# Substitutions in a minibinder against a response regulatory domain

The target is a response regulatory domain-containing protein from unclassified Verrucomicrobiota; the sequence shown may be one domain of it.

Target sequence: MSDERTRDSYNSGRRLRILVVEDHSDTLQALSRLLSHFGHEISLADGAQNALNIINSKEFDVVLCDIALPDGSGYDVIAEAKRRRPIKAVALTGFSATEDIERGKKAGFDFHLSKPVDFHELRAVLGQIAA

Starting binder sequence: SKKRKRAEKKFKEVKEKAKKAPPPKKEKAEKSLNEIDVFKDEIDDEDDFDIVYSLLKVVERFQNQ

In silico complex, binder last:
């Protein structure tokens, strides 16, 4: 008997559990407020170690993570998050940084956004994930 | 109106600074401000002006880098 699956189950409420990893408090607060306004459930980490601790105790659909953190690498955070569960990873990149998109893909980042984060791009990325 | 007034005052301040920024930063800041401006005009809830204020502080930090 062959099974055909024509439909996958996605987050039906379009509400996502999102971890934001960013060391600057202004950015953390802005993203928290904006993503909560979109109807999502937000957890915040102000560094790589804090993020790793939170990933160990909570489940997420999405991790928005700065690649460069003062106490570590966003690559390590995403590697651990994906090792534990299927998640979508969004890189937050510096304005003047020349990021190798292929390196980000190999490390497990599904999307890349430059800072300051574009409102339209963020909403579009999250819409793709929640679909 | 108190949260709205604070956000509008900050918007004007950050926008004036963006006009004087060097071209690569100027373009990014002005794009961000235009999006914030659209969002701010759609707000009905006074508490949501805290979102606008937070977004403006992010643009301000970018300008200072």
């Amino acid at each position: 008997m062959s099974d055909e699956r024509t439909r996958d189950s996605y987050n039906s409420g379009r509400r996502l559990r999102i971890l934001v990893v960013e060391d600057h408090s202004d950015t953390l607060q802005a993203l928290s407020r904006l993503l909560s306004h979109f109807g999502h459930e937000i957890s915040l980490a102000d560094g790589a170690q804090n993020a790793l601790n939170i990933i160990n105790s909570k489940e997420f659909d999405v991790v928005l993570c700065d690649i460069a953190l003062p106490d570590g690498s966003g690559y390590d955070v995403i590697a651990e998050a994906k090792r534990r569960r299927p998640i979508k990873a969004v890189a937050l990149t510096g304005f003047s940084a020349t990021e190798d998109i292929e390196r980000g893909k190999k490390a497990g980042f599904d999307f890349h956004l430059s800072k300051p984060v574009d409102f339209h791009e963020l909403r579009a990325v999250l819409g793709q994930i929640a679909a | 109106s108190k949260k709205r007034k604070r956000a509008e005052k900050k918007f004007k301040e950050v926008k004036e600074k963006a006009k004087k920024a060097p071209p690569p930063k100027k373009e990014k800041a002005e794009k961000s401000l235009n999006e914030i401006d659209v969002f701010k005009d759609e707000i009905d809830d006074e508490d949501d002006f805290d979102i606008v204020y937070s977004l403006l502080k992010v643009v301000e930090r970018f300008q200072n880098q």

Every structure and every effect on binding described here is computed from models, not measured, and should be read as a prediction.

## 1. I43V/S54N

Our calculations indicate that I43V/S54N, made in the starting design, strongly disfavors complex formation with the target. The starting design remains the best design so far. I43 lies in the loop between binder helices 2 and 3 and has no steady target contact. S54, on helix 3, rests against target A30 and hydrogen-bonds to target R33. With both substitutions, the model no longer places the binder with confidence, so no new contacts can be read. Asparagine is bulkier than serine, which may be a poor fit beside A30, but the two substitutions are not separated.

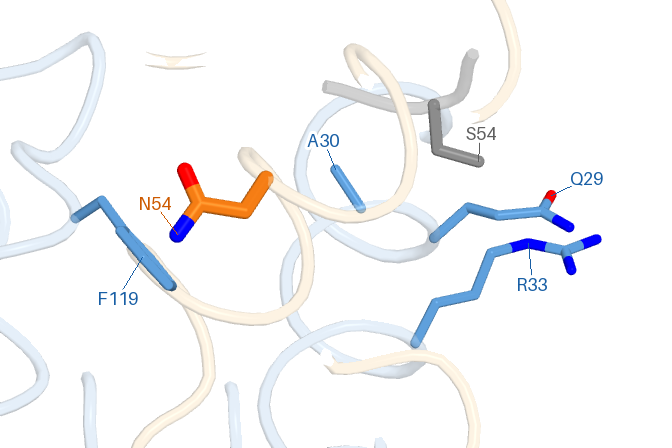
Close-up of S54N laid onto the earlier design's pose, with target residues Q29, A30, R33 and F119; the old side chain is gray, the new one orange and the target's residues blue. Only one of the repeated predictions is pictured each time, with dashes for its possible hydrogen bonds; only those that persist from model to model count as bonds in the text.

## 2. P24K/E46D

The short version for P24K/E46D: likely no change in binding. The mutant is not carried forward. P24 sits at the start of helix 2 and lies against target F95; K24 keeps that contact. E46, at the start of helix 3, has no steady contact with the target, and neither does D46. The substitution at 46 also preserves the negative charge. With the one relevant contact intact, a neutral prediction is unsurprising.

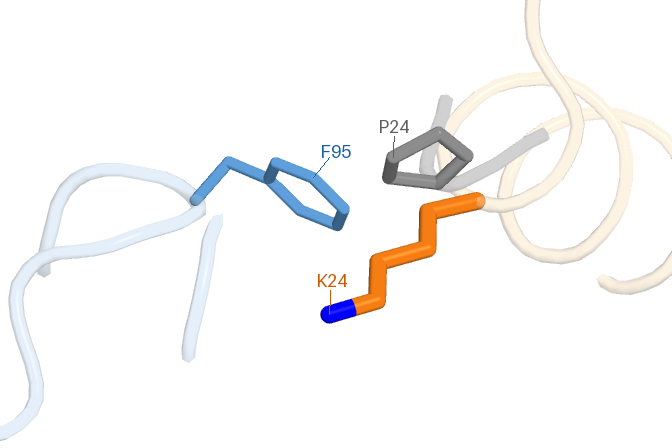
Close-up of P24K with target residue F95.

## 3. R6K/E35Q/L55W

The consequence of R6K/E35Q/L55W for complex formation with the target is a predicted gain, and the mutant becomes the best design so far. Position 6, on helix 1, has no steady target contact before or after. On helix 2, E35 places a negative charge near target D118, also negative, while hydrogen-bonding to the backbone of F119 and touching F119 and H120. Q35 is neutral and contacts D118 and H120. On helix 3, L55 only grazes A30 and L34, whereas W55 reaches A30, L31, L34, V117 and F119 and hydrogen-bonds to the backbone of A30. Tryptophan's larger aromatic surface probably helps, although the three substitutions are not tested apart. Some contacts of K25 and V58 are lost.

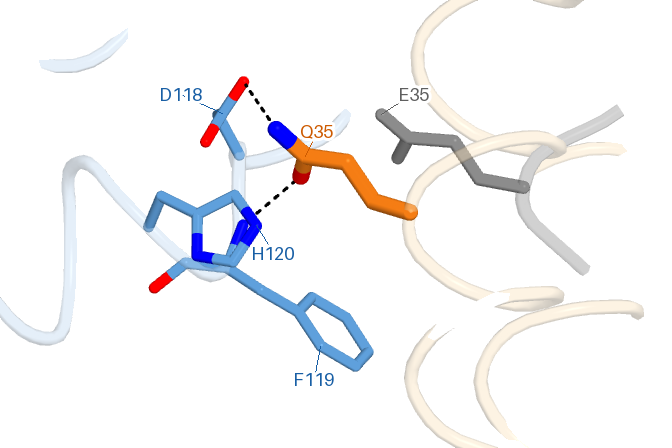
Close-up of E35Q with target residues D118, F119 and H120.

## 4. S54E/W55R

The binder with S54E/W55R is predicted to underperform the best design so far by a wide margin, and it is set aside. Both positions are on helix 3. S54 touches A30 and hydrogen-bonds to R33, while W55 covers a largely nonpolar group of target residues: A30, L31, L34, V117 and F119. With E54 and R55, the predicted complex has no dependable arrangement. A charged arginine is probably a poor replacement for tryptophan among these nonpolar side chains, though the share of S54E in the loss is unknown.

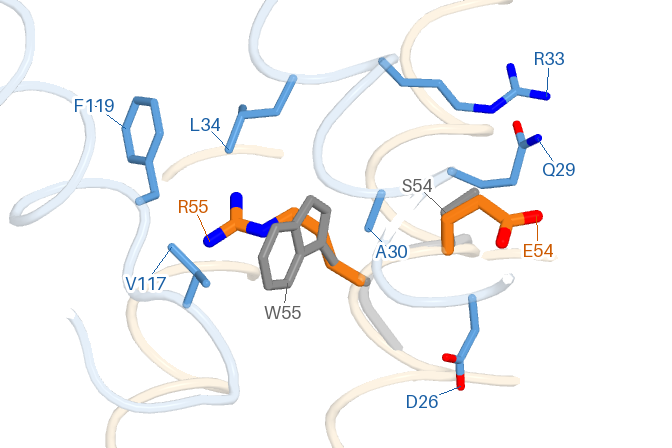
Close-up of W55R and S54E with target residues D26, Q29, A30, R33, L34, V117 and F119.

## 5. Q35R/F39S/F62Y

Our calculations indicate that Q35R/F39S/F62Y strongly disfavors complex formation with the target, so the best design so far is unchanged. Q35 and F39 are on helix 2. Q35 contacts D118 and H120, and F39 lies against H37 and F119. F62, near the end of helix 3, contacts F95 and P116. None of the replacements can be assigned reliable contacts, because the binder's predicted placement becomes uncertain. R35 could in principle attract D118, but that possibility does not rescue the mutant. Serine is small and polar, so losing the aromatic surface of F39 may contribute.

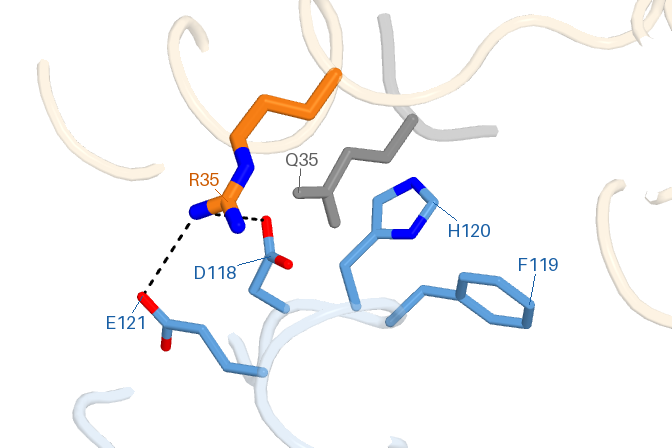
Close-up of Q35R with target residues D118, F119, H120 and E121.

## 6. K15I/D50L

The short version for K15I/D50L: likely much worse binding. The mutant is not carried forward. K15, on helix 1, has no steady target contact. D50, on helix 3, forms a salt bridge with target R33. After the two substitutions, the modelled binder has no well-defined position on the target. Leucine carries no charge and cannot replace the salt bridge, which offers a plausible reason for the loss. K15I is present too, however, so D50L cannot be given sole responsibility.

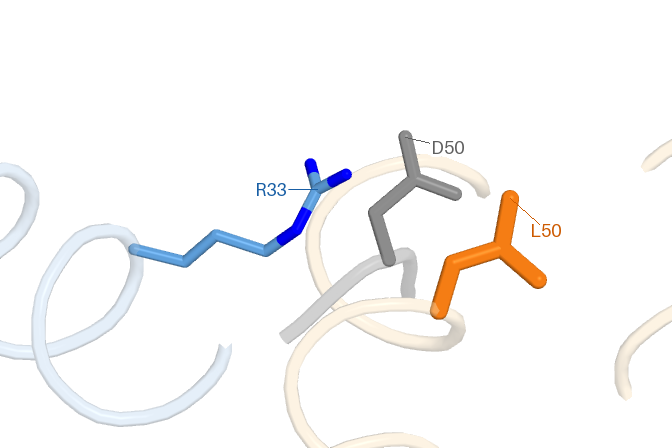
Close-up of D50L laid onto the earlier design's pose, with target residue R33.

## 7. D50P/I51M

The consequence of D50P/I51M for complex formation with the target is a predicted loss, and the best design so far stays in place. These neighbors are on helix 3. D50 pairs with R33, but P50 has no steady contact. I51 touches R33, L34 and H37, whereas M51 keeps only R33. Elsewhere, S54 loses its hydrogen bond to R33 and W55 loses V117. Q35 exchanges H120 for F119 and a hydrogen bond to the backbone of V117, and V58 gains D26. Proline's lack of charge probably matters beside R33, but the nonpolar contacts of I51 shrink at the same time.

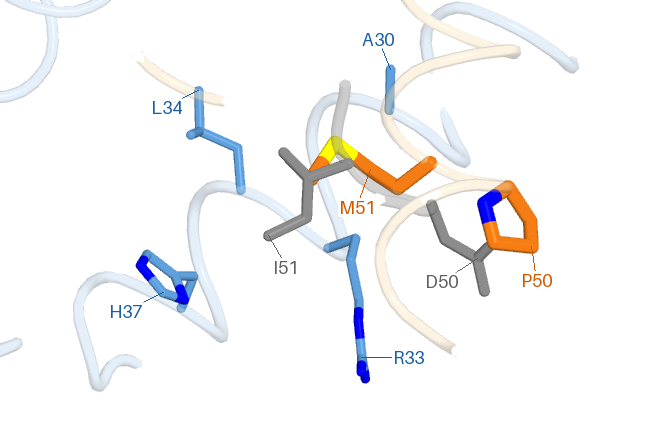
Close-up of I51M and D50P with target residues A30, R33, L34 and H37.

## 8. K28R/R61F

The binder with K28R/R61F is predicted to match the best design so far and is not carried forward. K28, on helix 2, contacts F95 and P116 and hydrogen-bonds to S114 and to the backbone of P116. R28 keeps both packing contacts but neither hydrogen bond. R61, on helix 3, touches and hydrogen-bonds to H24; F61 keeps only the touch. F62 loses F95, while V58 gains D26 and T27, and Q35 trades H120 for F119. Since arginine retains the positive charge and long side chain of lysine, K28R is a mild change, in keeping with the neutral result.

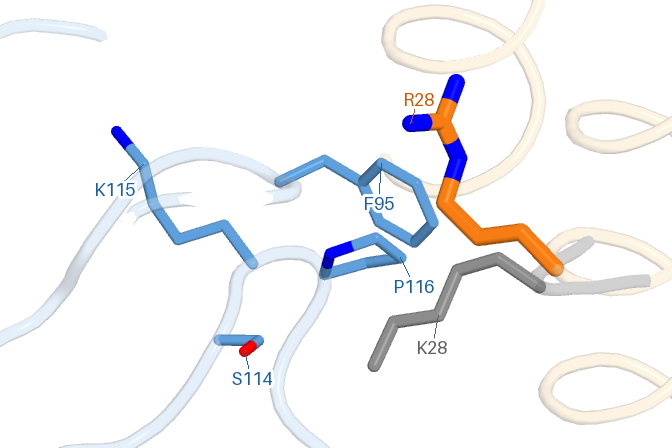
Close-up of K28R with target residues F95, S114, K115 and P116.

## 9. Q35M/V58A

Our calculations indicate that Q35M/V58A strongly disfavors complex formation with the target, and the best design so far is retained. Q35, on helix 2, lies against D118 and H120; M35 keeps only H120. V58, on helix 3, has slight contact with D26, T27, A30 and P116, and the smaller A58 just reaches D26 and T27. W55 also loses its hydrogen bond to the backbone of A30. Methionine lacks the polar group of glutamine, which may suit the surroundings of D118 poorly. Even so, these modest changes in contact do not fully account for so large a predicted loss.

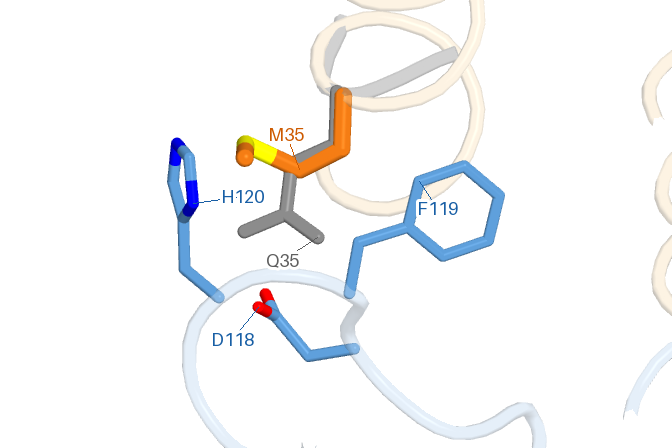
Close-up of Q35M with target residues D118, F119 and H120.

## 10. I36L/I51L

The short version for I36L/I51L: likely worse binding. The mutant is dropped. I36, on helix 2, rests on F119, and L36 does the same. I51, on helix 3, contacts R33, L34 and H37; L51 keeps all three and adds F119. The only recorded loss is the hydrogen bond from W55 to the backbone of A30. Leucine and isoleucine are equally nonpolar and similar in size, but they branch differently, so shape may matter here. The contacts at the two substituted positions do not themselves explain the outcome.

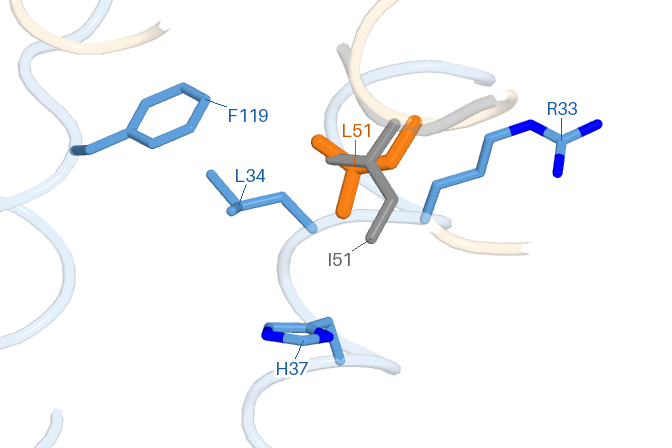
Close-up of I51L with target residues R33, L34, H37 and F119.

## 11. P24E/D44S/D45A

The consequence of P24E/D44S/D45A for complex formation with the target is no predicted difference, and the best design so far is kept. P24, at the start of helix 2, lies against F95, while E24 only grazes it. D44 and D45 are in the loop between helices 2 and 3, and neither they nor their replacements have steady contact with the target. R61 gains a hydrogen bond to T27. The edge position of P24 and the lack of contacts at 44 and 45 fit a neutral result.

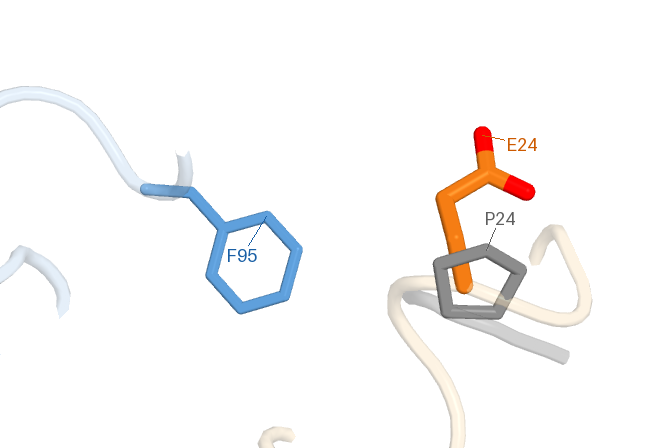
Close-up of P24E with target residue F95.

## 12. S54D/W55L

The binder with S54D/W55L is predicted to underperform the best design so far and is not carried forward. On helix 3, S54 touches A30 and hydrogen-bonds to R33. D54 keeps A30, adds contact and a hydrogen bond with Q29, and forms a salt bridge with R33. Next to it, W55 covers A30, L31, L34, V117 and F119 and hydrogen-bonds to the backbone of A30. L55 makes only slight contact with A30, L34 and F119. Leucine is smaller than tryptophan, and the surface it gives up may outweigh the new polar contacts at position 54.

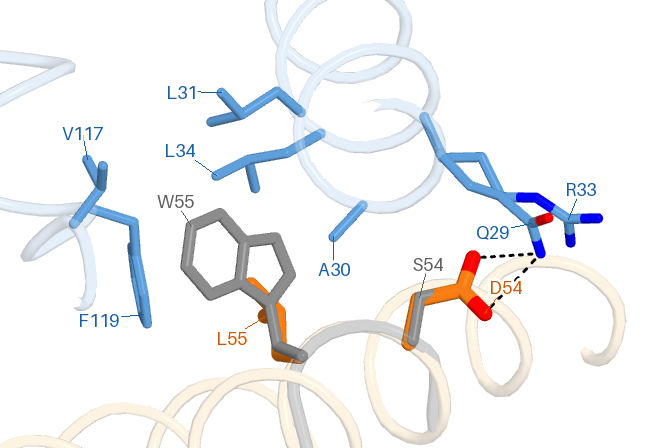
Close-up of W55L and S54D with target residues Q29, A30, L31, R33, L34, V117 and F119.

## 13. P24F/F39Y/F62L

Our calculations indicate that P24F/F39Y/F62L disfavors complex formation with the target, leaving the best design so far unchanged. F24 keeps the contact of P24 with F95. On helix 2, F39 touches H37 and F119, whereas Y39 touches L34 and F119. On helix 3, F62 contacts F95 and P116, but L62 keeps only P116. K28 loses F95 and its hydrogen bond to S114, and Q35 exchanges H120 for F119. D48 gains H37 and V58 gains D26. With losses and gains spread across the interface, the contacts do not single out a cause.

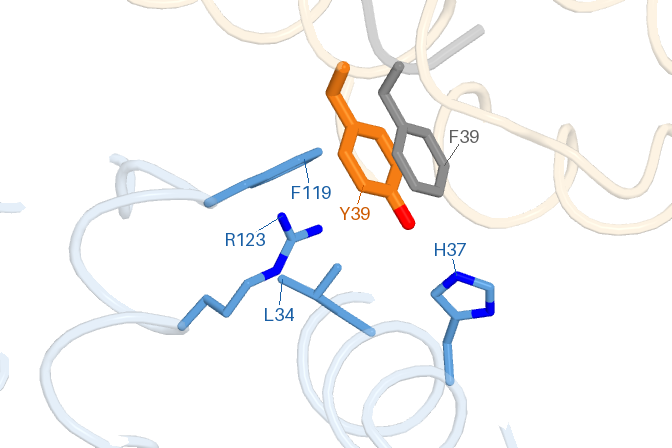
Close-up of F39Y with target residues L34, H37, F119 and R123.

## 14. K28I/F62L

The short version for K28I/F62L: likely better binding. Both substitutions are carried forward in the new best design so far. On helix 2, K28 contacts F95 and P116 and forms hydrogen bonds to S114 and the backbone of P116; I28 retains only P116. On helix 3, F62 touches F95 and P116, while L62 has no steady contact. W55 loses V117. In return, Q35 gains F119 and a hydrogen bond to the backbone of V117, though it loses H120, and V58 gains D26. Isoleucine may suit the nonpolar side chain of P116 better than charged lysine, but the contacts alone do not make the gain obvious.

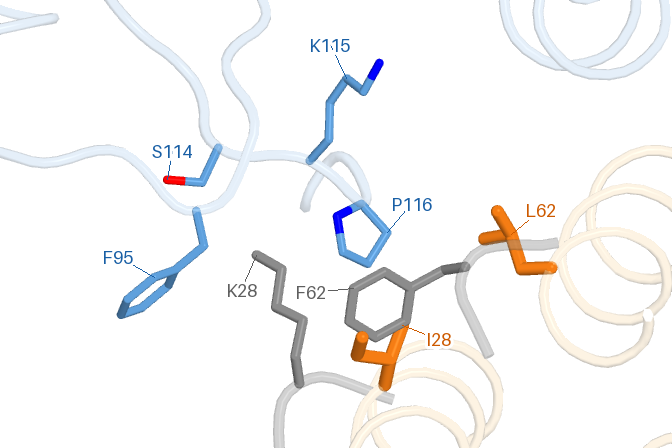
Close-up of K28I and F62L with target residues F95, S114, K115 and P116.

## 15. Q35Y/I43V

The consequence of Q35Y/I43V for complex formation with the target is a predicted gain, and the mutant becomes the best design so far. Q35, on helix 2, contacts F119 and hydrogen-bonds to the backbones of V117 and F119. Y35 instead lies against P116, V117 and D118. In the loop, I43 and V43 both just reach H37. K31 and S32 gain contact with P116, and E42 gains a hydrogen bond to H120, while D50 loses its salt bridge with R33. Tyrosine combines a large aromatic ring with a polar end, which may suit this mixed surface. I43V is at least compatible with a gain here, unlike in its earlier pairing with S54N.

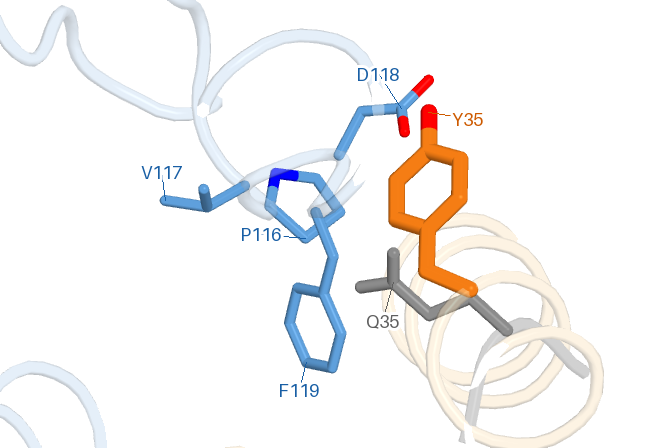
Close-up of Q35Y with target residues P116, V117, D118 and F119.

## 16. E42M/I51A

The binder with E42M/I51A is predicted to underperform the best design so far by a wide margin, and it is rejected. E42, near the end of helix 2, hydrogen-bonds to H120. I51, on helix 3, contacts R33, L34 and H37. With M42 and A51, the model cannot settle the binder on the target with confidence. Alanine is much smaller than isoleucine and probably leaves part of the nonpolar contact unfilled. Methionine also lacks the charged group of E42, and the two effects remain entangled.

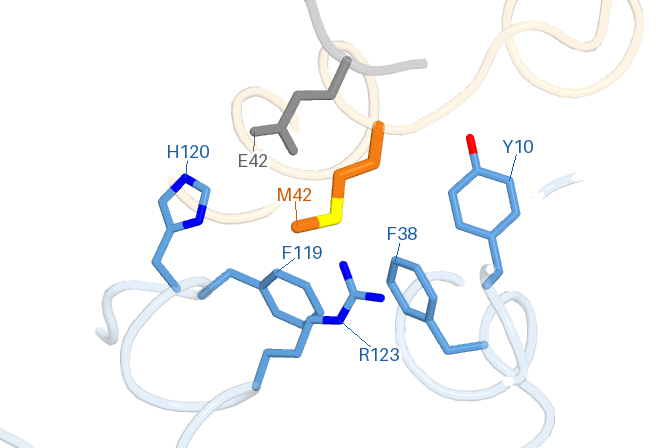
Close-up of E42M with target residues Y10, F38, F119, H120 and R123.

## 17. V43F/V58L

Our calculations indicate that V43F/V58L strongly disfavors complex formation with the target, and the best design so far stands. V43, in the loop, makes slight contact with H37. V58, on helix 3, lies against D26. Once both are replaced, the predicted position of the binder is too uncertain to yield contacts for F43 or L58. Both new side chains are larger, so crowding is a reasonable inference, but it cannot be assigned to one position.

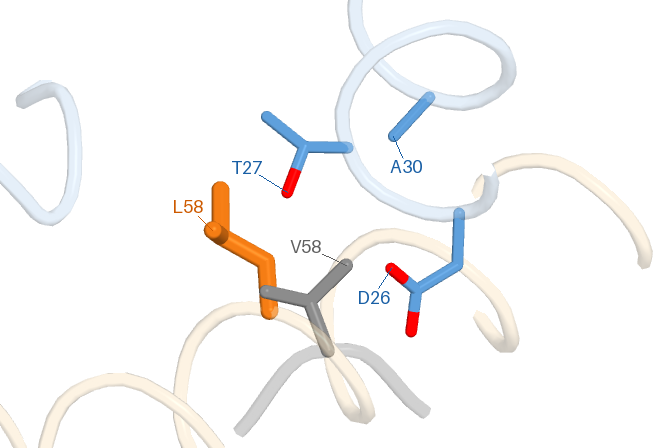
Close-up of V58L with target residues D26, T27 and A30.

## 18. Y35F/D50A

The short version for Y35F/D50A: likely much worse binding. The mutant is not carried forward. On helix 2, Y35 touches P116, V117 and D118; F35 keeps all three and adds F119. On helix 3, D50 only grazes R33, as does A50. K31 loses P116 and E42 loses its hydrogen bond to H120, while V38 gains H120. Phenylalanine lacks the hydroxyl group of tyrosine, and alanine lacks the charge of aspartate, so lost polarity may contribute. The contacts that remain do not explain the size of the predicted loss.

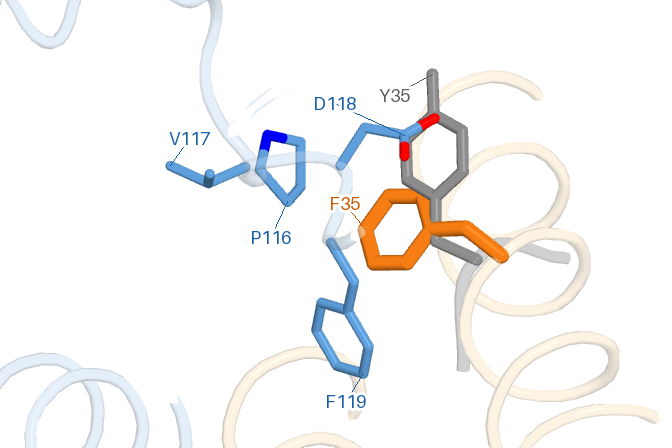
Close-up of Y35F with target residues P116, V117, D118 and F119.

## 19. I36V/E42D/I51V

The consequence of I36V/E42D/I51V for complex formation with the target is a large predicted loss, and the best design so far is again retained. On helix 2, I36 rests on F119 and E42 hydrogen-bonds to H120. On helix 3, I51 contacts R33, L34 and H37. The mutant has no reliably predicted arrangement on the target. All three replacements are shorter or smaller while keeping the same general character, so reduced reach is a plausible cause, but the substitutions are not separated.

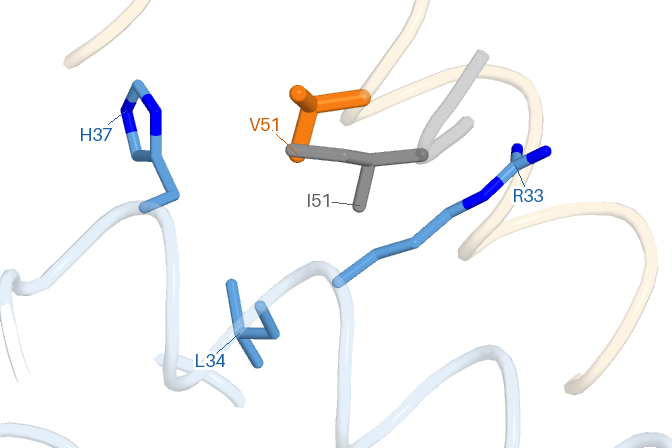
Close-up of I51V with target residues R33, L34 and H37.

## Final design

The overall best design is the mutant from section 15. Relative to the starting design it carries R6K, K28I, E35Y, I43V, L55W and F62L, and it is predicted to bind far better.

Final binder sequence: SKKRKKAEKKFKEVKEKAKKAPPPKKEIAEKSLNYIDVFKDEVDDEDDFDIVYSWLKVVERLQNQ

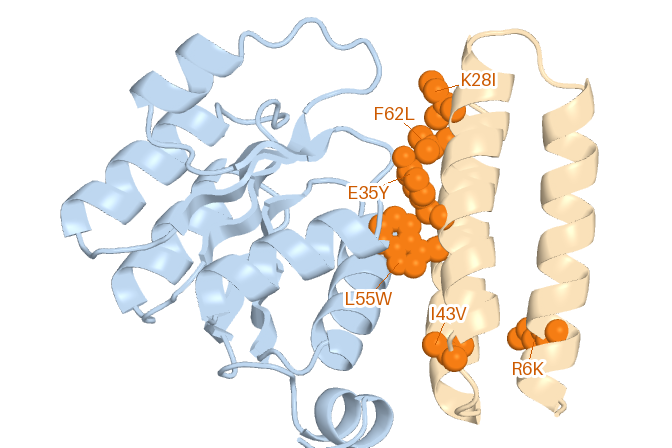
The whole final complex, with the target in pale blue, the binder in pale orange, and the side chains that differ from the start as orange spheres.

## What this target wants from a binder

The predictions favor two binder helices that cover the nonpolar surface around A30, L31, L34, P116 and F119 while meeting the polar residues at its edge. On helix 3, position 55 favors tryptophan; arginine and leucine both appear in weaker mutants. Position 51 favors isoleucine, since methionine, leucine, alanine and valine all accompany predicted losses. V58 and the small S54 are also best kept, although every substitution there was tested with others.

On helix 2, position 35 favors tyrosine. Arginine, methionine and phenylalanine there coincide with large predicted losses, so neither positive charge nor an aromatic ring alone seems sufficient. F39 and I36 supply nonpolar contact with F119, and E42 offers a hydrogen bond to H120; replacements at all three occur only in weaker mutants. Position 28 accepts isoleucine in a mutant with a predicted gain, and arginine in a neutral one.

D50 calls for caution. Its replacements accompany losses, yet the final design no longer relies on its salt bridge with R33. Position 24 tolerates lysine or glutamate, and positions 44 and 45 tolerate small neutral residues. The clearest things to avoid are charge in place of W55 and changes in size at I51. Because substitutions were combined throughout, each of these preferences remains an inference to be tested singly.